The target is a gp6-like head-tail connector protein from Rhizobiaceae, or possibly one domain of it, belonging to a family that helps join phage heads to their tails. Its binding site is mostly helical and rich in nonpolar side chains, with charged residues among them.

Target sequence: MDQTRRFDDLDGGEAAGTARLNLEARMTVLEIVSITSLAMALDTSENANVDHAKGIASLILDTVHHRCRELGMTDEGSQSAHRYADELLSTALLSLYPNG

The starting design is an 88-residue minibinder: SQERRKRLLRDIINHLKKILKYLKKIEKKAKNGDYADEARKLIDELRSTIEELKAAAGSDDDDDDEVLAKVDELLSKILAFVFKVKAQ

Co-folded model of the target and the binder:
């Protein structure tokens, strides 16, 4: 099913295409977050500081980028996914480390 | 299309269910009552959001903005929590 499918709109609307790109971006980022959460549950490393959290966030962003390429997403779709992931991670880091 | 939209929403639901399973493991293993309480709160919010997404996926009304905004906000809270737990 997925091997021949493109991430584009089948109904031809540019506005619909924008909404569908945001949904695909969310789907892609959620895939990576769900996998990363399992990996973090299995990881016994204990060094807890903002630098470690930023390192994990950078890993998530790199993994999102790689996954977007695997899925054959357009540059616009990939940038949307990266921007979404960056916003999620930045919000989480600010919530946890408000003073840096 | 509606078929593609509904498929993407179902995929999002499945990924959220995986995150839900992780939060349940944190809740069970937490020796700190504050972490267990926080995990339980996030689990409840995530279950509620998953039910809203299931309703959206069952509807041909493709105005998903409100439920997706809830997903976005909840994911940031969950990520912050996960980072905090790893800091243990």
């Amino acid at each position: 099913m997925d091997q021949t499918r493109r991430f584009d709109d089948l109904d031809g609307g540019e506005a619909a295409g924008t909404a569908r790109l945001n949904l695909e971006a969310r789907m892609t980022v959620l895939e990576i977050v769900s996998i990363t959460s399992l990996a973090m549950a299995l990881d016994t490393s204990e060094n807890a500081n903002v630098d470690h959290a930023k390192g994990i966030a950078s890993l998530i962003l790199d993994t999102v980028h790689h996954r977007c390429r695997e899925l054959g997403m357009t540059d616009e779709g990939s940038q949307s996914a990266h921007r979404y992931a960056d916003e999620l991670l930045s919000t989480a880091l600010l919530s946890l480390y408000p003073n840096g | 299309s509606q078929e593609r939209r509904k498929r993407l929403l179902r995929d999002i639901i499945n990924h959220l269910k995986k995150i839900l399973k992780y939060l349940k493991k944190i809740e069970k293993k937490a020796k700190n009552g504050d972490y267990a309480d926080e995990a339980r709160k996030l689990i409840d919010e995530l279950r509620s959001t998953i039910e809203e997404l299931k309703a959206a996926a069952g509807s041909d009304d493709d105005d998903d903005d409100e439920v997706l905004a809830k997903v976005d906000e909840l994911l940031s809270k969950i990520l912050a929590f996960v980072f905090k737990v790893k800091a243990q």

Binder helix 1 lies along the target from Leu23 to Ala41. Helix 3 touches that stretch too, and also the target helix running from Tyr84 to Leu96. All structures and effects on binding here come from a model, and none has been measured. Each mutant is built on the best design so far, the incumbent, and compared with it.

## Mutant 1: S76A and F83L

The predicted effect of S76A with F83L is strongly negative, and the mutant has no reliable pose. Binder Ser76 hydrogen-bonds to the backbone of target Leu88, while binder Phe83 sits among target Ala53, Ile56, Leu89, Ala92, Leu93 and Leu96. Alanine lacks the hydroxyl and leucine may underfill the pocket, but either change could be responsible.

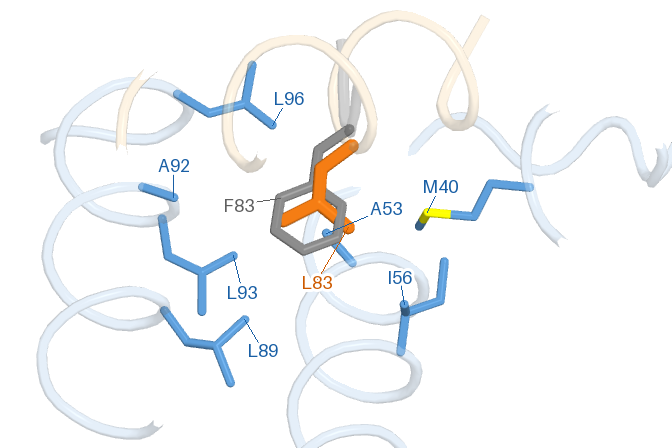
F83L near target Ile56, Leu89 and Leu96, with the old side chain gray, the new one orange and target residues blue. Throughout, dashed lines are the polar contacts of just the one model drawn; the description keeps to bonds found in a majority of the models.

## Mutant 2: L8K and D72W

Combining L8K and D72W gives a design that ranks far lower and cannot be placed with confidence. In the incumbent, binder Leu8 rests on target Leu23 and Glu24, and binder Asp72 forms a salt bridge with target Arg26 and a hydrogen bond to Tyr84. The new charge at 8 or the bulky ring at 72 may fit poorly.

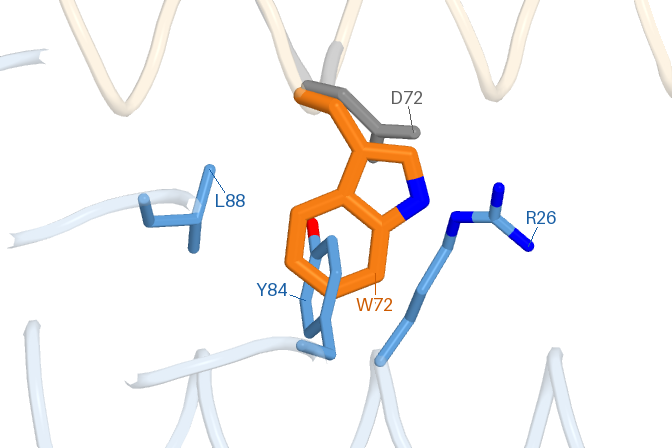
D72W, laid onto the earlier pose, with target Arg26, Tyr84 and Leu88.

## Mutant 3: R4L and L79V

The R4L and L79V mutant is much inferior by the score. Leucine cannot keep binder Arg4's salt bridge to target Glu24, and valine has less reach than binder Leu79, which contacts target Leu88 and Leu89. Both losses are plausible causes, though the pose is too uncertain to inspect.

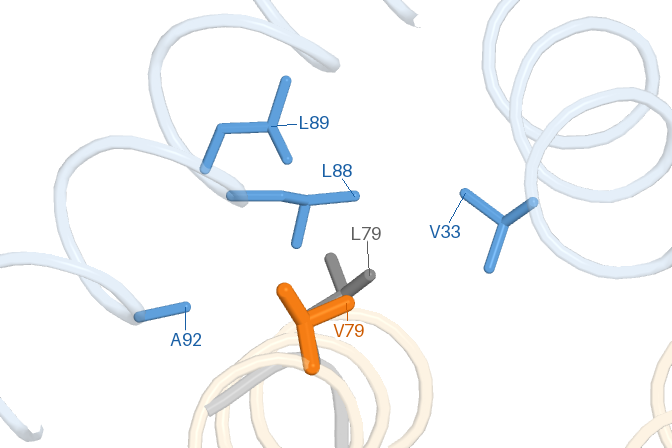
L79V, laid onto the earlier pose, with target Val33, Leu88, Leu89 and Ala92.

## Mutant 4: H15L and I26V

With H15L and I26V, the design ranks far lower, and the model settles on no pose. Binder His15 lies against target Leu30 and Glu31, mixed surroundings that may suit a polar ring better than leucine. Binder Ile26 has no consistent target contact, so any effect of shortening it is probably indirect.

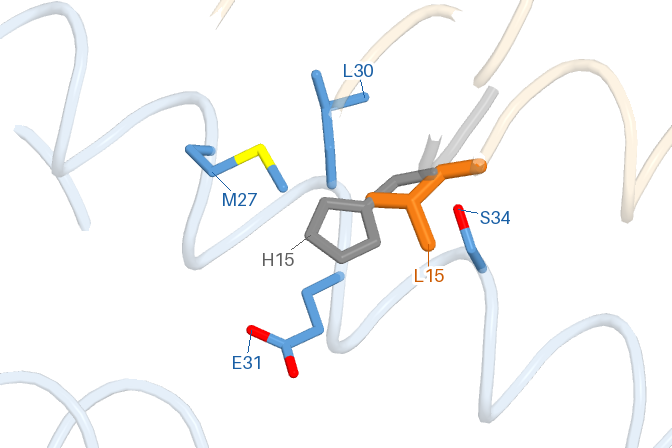
H15L with target Met27, Leu30, Glu31 and Ser34.

## Mutant 5: L79F

L79F on its own has a negative predicted effect, and the placement becomes uncertain. Binder Leu79 nestles against target Leu88 and Leu89. Phenylalanine keeps the nonpolar character, so the likely difficulty is fitting a larger, rigid ring into this particular arrangement of helices.

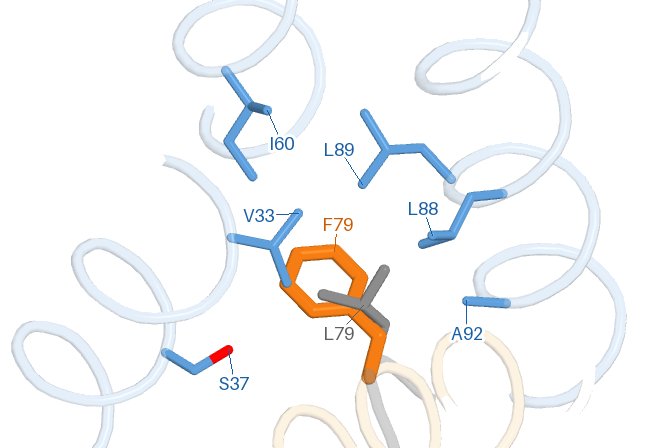
L79F with target Val33, Ile60, Leu88, Leu89 and Ala92.

## Mutant 6: R4N and F83Q

R4N plus F83Q is inferior by the score, by a wide margin, and yields no dependable complex. Asparagine removes the charge that pairs binder Arg4 with target Glu24. Glutamine puts a polar amide where binder Phe83 fills a hydrophobic pocket. Either could be costly.

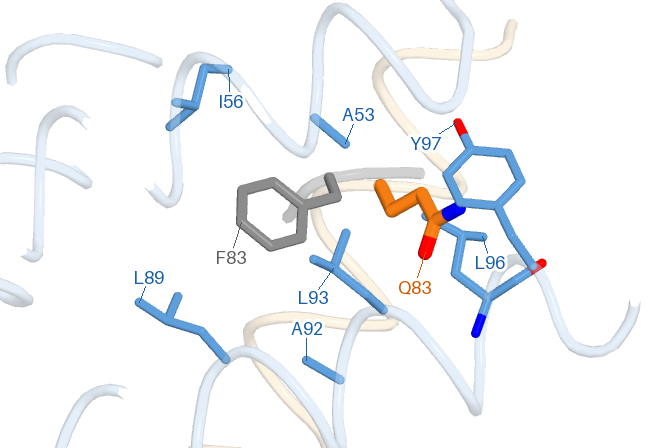
F83Q, laid onto the earlier pose, with target Ala53, Ile56, Leu89 and Leu96.

## Mutant 7: I19L and D72F

I19L together with D72F ranks far higher and becomes the incumbent. At binder position 72, the salt bridge to target Arg26 and the hydrogen bond to Tyr84 give way to a phenyl ring packed against target Leu30, Tyr84, Glu87 and Leu88. Binder Leu19 meets target Ser37 and Leu38, where isoleucine met Ser34.

The whole pose shifts. Binder Arg5 and Leu9 pick up target Met27, binder Ile12 loses it, and binder Leu8 leaves target Leu23 and Glu24. Binder Arg4 also approaches the like charge of target Arg67. Covering a largely nonpolar patch with the ring plausibly outweighs the lost polar bonds, but the credit belongs to the pair.

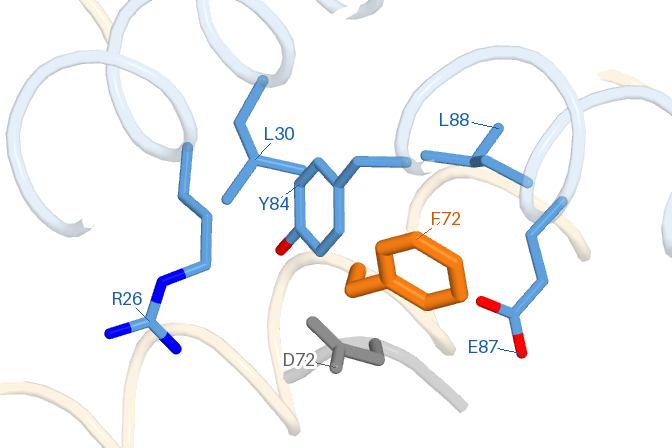
D72F with target Arg26, Leu30, Tyr84, Glu87 and Leu88.

## Mutant 8: K18V

K18V has a large negative predicted effect. Both lysine and valine at this binder position touch target Leu38. Elsewhere, binder Lys86 loses its packing on target Ala41, binder Ile12 regains target Met27, and binder Arg4 moves away from target Arg67. These changes do not explain so large a drop, although valine's weak preference for helices could contribute.

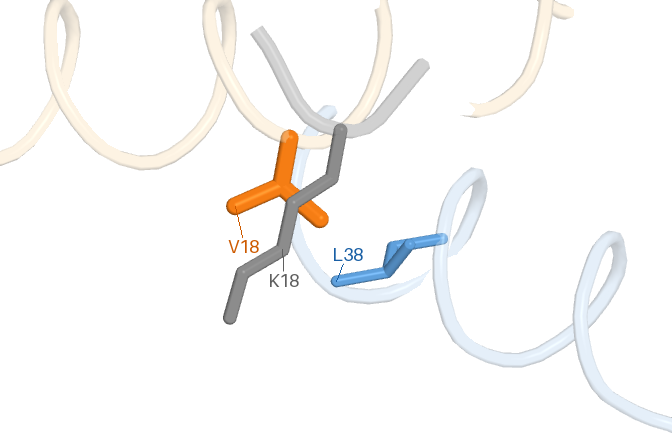
K18V beside target Leu38.

## Mutant 9: D11E and K86R

The design carrying D11E and K86R ranks far lower and lacks a trustworthy pose, even though both charges are conserved. Binder Asp11 is already near the like charge of target Glu31, and a longer acid might worsen the repulsion. Binder Lys86 hydrogen-bonds to the backbone of target Met40 and Asp43, a geometry that arginine's broader tip may not reproduce.

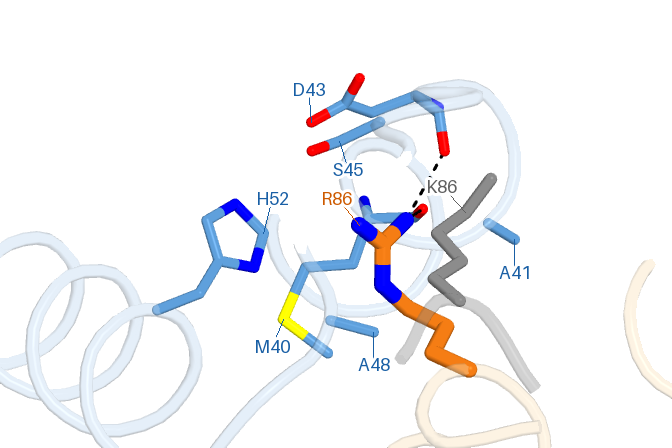
K86R with target Met40, Ala41, Asp43 and His52.

## Mutant 10: L8W and Y22L

L8W with Y22L is far inferior by the score, leaving the binder's position unresolved. Binder Leu8 now lies on target Met27, and binder Tyr22 covers target Ala41. Tryptophan may crowd the first contact, or leucine may fall short of the second.

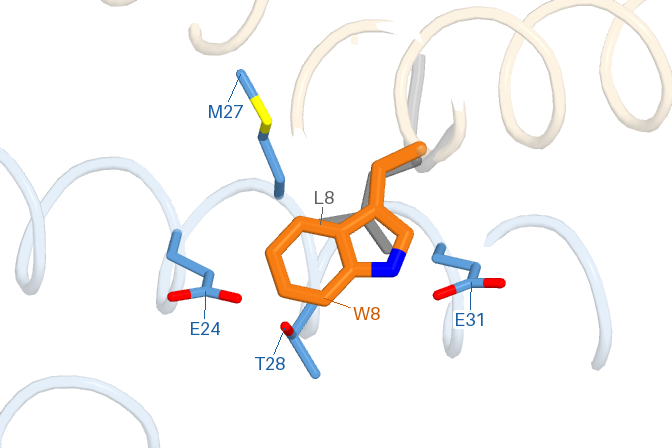
L8W, laid onto the earlier pose, with target Glu24, Met27, Thr28 and Glu31.

## Mutant 11: L68N and A87R

For L68N and A87R, the predicted effect is sharply negative, and no convincing pose emerges. Binder Leu68 sits against target Leu23, Met27 and Leu30, a greasy patch that offers asparagine little. Binder Ala87 only grazes target Ala48, and the cost of arginine there cannot be separated out.

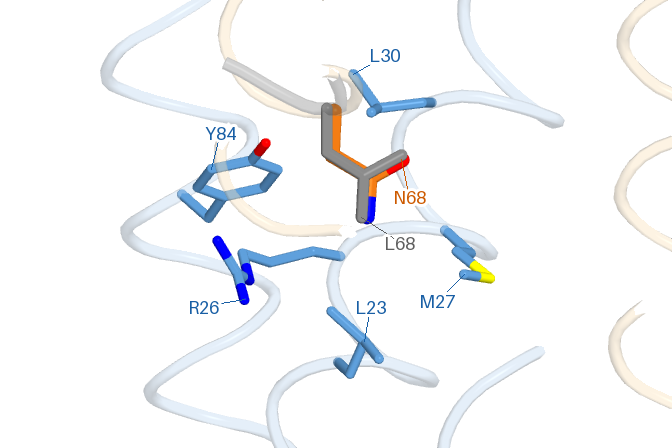
L68N, laid onto the earlier pose, with target Leu23, Met27 and Leu30.

## Mutant 12: R4I and A80M

Pairing R4I with A80M ranks far lower, with the docking in doubt. Isoleucine removes binder Arg4's unfavorable proximity to target Arg67, but also its salt bridge to Glu24. Binder Ala80 lies against target Ala92, where methionine could push the helices apart. Arg4 has been replaced only alongside other mutations, so its own importance stays open.

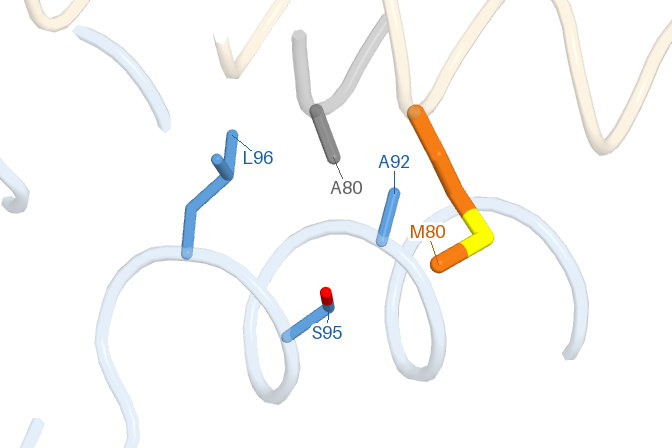
A80M with target Ala92, Ser95 and Leu96.

## Mutant 13: L68V and L79M

The L68V and L79M mutant is greatly inferior by the score and has no well-defined pose. Valine shortens the binder side chain that spans target Leu23, Met27 and Leu30. Methionine adds flexibility at binder position 79, where leucine now contacts target Ser37 and Met40. Both stay nonpolar, which suggests that shape matters in at least one of these places.

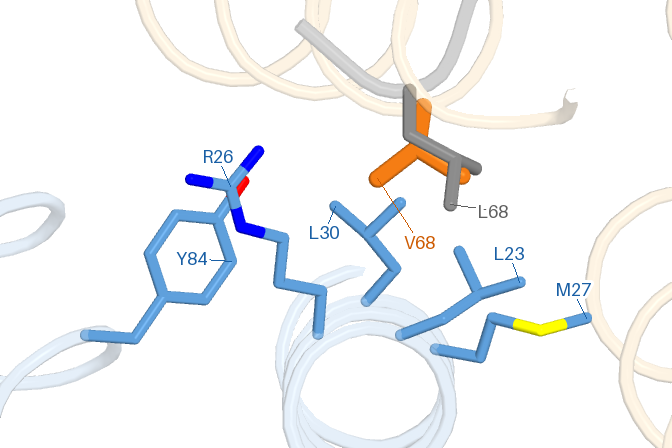
L68V with target Leu23, Arg26, Met27 and Leu30.

## Mutant 14: L8Q

The predicted effect of L8Q is positive, and the mutation is carried forward. Binder Gln8 keeps leucine's contact with target Met27 and adds a hydrogen bond to Thr28, while binder Arg4 is no longer near target Arg67. Glutamine appears to suit this spot by offering a carbon stem for packing and an amide for bonding. The lysine and tryptophan tried earlier lack that amide, though each came with a second mutation.

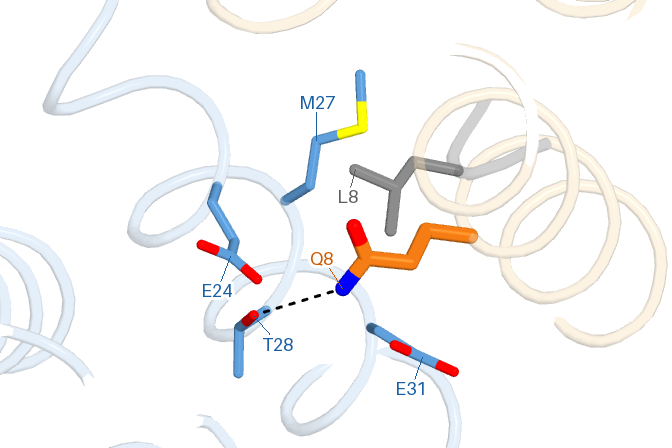
L8Q with target Glu24, Met27, Thr28 and Glu31.

## Mutant 15: F72Y

F72Y ranks far lower. The binder's ring keeps its contacts with target Leu30, Tyr84, Glu87 and Leu88, and even gains a hydrogen bond to the Leu88 backbone. However, binder Gln8 and His15 lose their hydrogen bonds to target Thr28 and Ser34, and binder Asp11 stops packing against target Glu31. Accommodating the hydroxyl may nudge helix 1 out of place, so that one new bond comes at the expense of others.

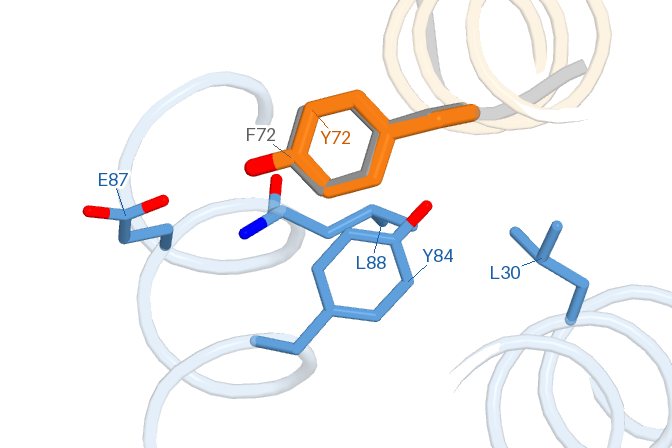
F72Y with target Leu30, Tyr84, Glu87 and Leu88.

## Mutant 16: I12L

I12L leaves the ranking essentially unchanged, and the incumbent stays. Binder Leu12 keeps target Leu30 but drops Glu31. Binder His15 trades its bond and packing with target Ser34 for contact with Glu31, which binder Asp11 ceases to pack against. Binder Gln8 gains target Glu24, and binder Leu19 gains target Ser34. The gains and losses seem to cancel.

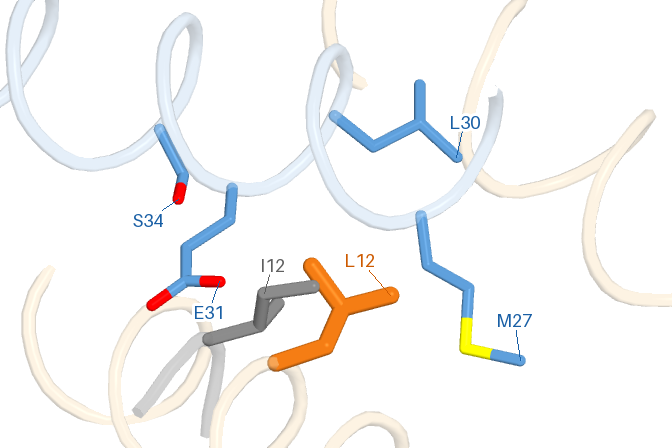
I12L with target Met27, Leu30, Glu31 and Ser34.

## Mutant 17: S76V and L79F

S76V combined with L79F is superior by the score and replaces the incumbent. Binder Val76 gives up serine's hydrogen bonds to the backbone of target Leu88 and Ala92, and packs against Leu88, Thr91 and Ala92. Binder Phe79 reaches target Met40, Ile56, Ile60, Leu89 and Ala92, where leucine touched only Met40. Binder Ala80 loses target Ala92.

L79F alone ranked lower in the starting design. The shifted pose may have made room for the ring, or Val76 may be what lets it fit; these mutants cannot distinguish the two.

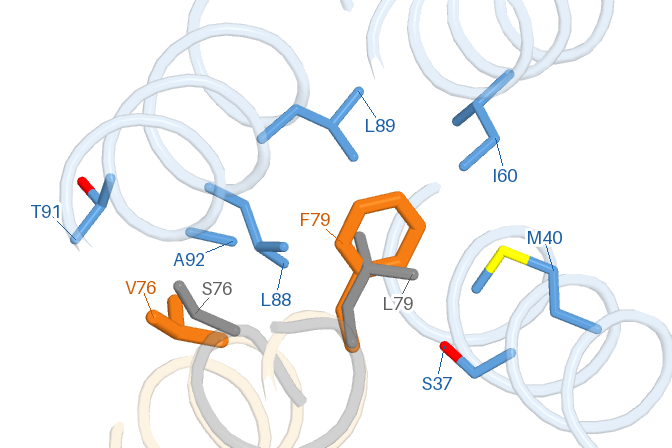
L79F and S76V with target Met40, Ile60, Leu88, Leu89, Thr91 and Ala92.

## The resulting design

The best design overall carries L8Q, I19L, D72F, S76V and L79F. It ranks far higher than the start, and its interface is predicted with confidence.

Final sequence: SQERRKRQLRDIINHLKKLLKYLKKIEKKAKNGDYADEARKLIDELRSTIEELKAAAGSDDDDDDEVLAKVFELLVKIFAFVFKVKAQ

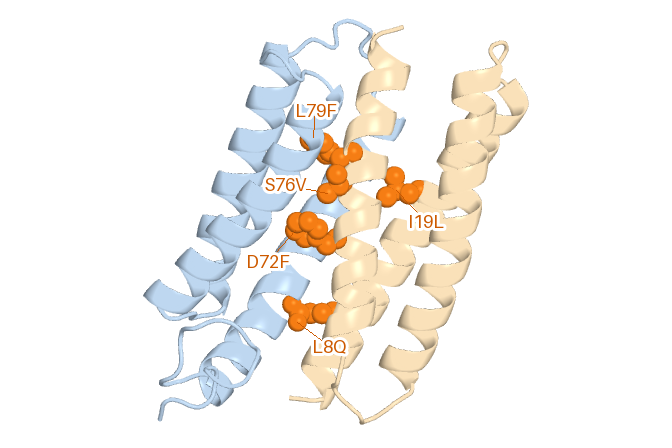
The final complex, with the target pale blue, the binder pale orange and side chains that differ from the start as orange spheres.

## What the target wants

The predictions favor a nonpolar face along binder helix 3. Leu68 covers target Leu23, Met27 and Leu30, and Phe72 fits among target Leu30, Tyr84 and Leu88. Binder Leu75 meets target Leu30 and Val33, while binder Val76 and Phe79 work as a pair between target Met40 and the helix bearing Leu88 and Ala92. Binder Phe83 occupies the pocket around target Ala53, Ile56 and Leu96, and binder Lys86 bonds to the target backbone from Met40 to Asp43.

On helix 1, they favor mixed chemistry: glutamine at 8 for target Met27 and Thr28, isoleucine or leucine at 12 for target Leu30, and leucine at 19, tested only with Phe72, for target Ser37 and Leu38. The best design also retains Arg4, His15, Lys18 and Tyr22, facing target Glu24, Ser34, Leu38 and Ala41 respectively.

The clearest things to avoid are tyrosine at binder position 72 and valine at 18, and phenylalanine at 79 should not be assumed to work in another setting. Smaller or polar replacements at 68 and 83, loss of Arg4, arginine at 86 and added bulk at 80 also look risky in the predictions, although that evidence comes entirely from double mutants.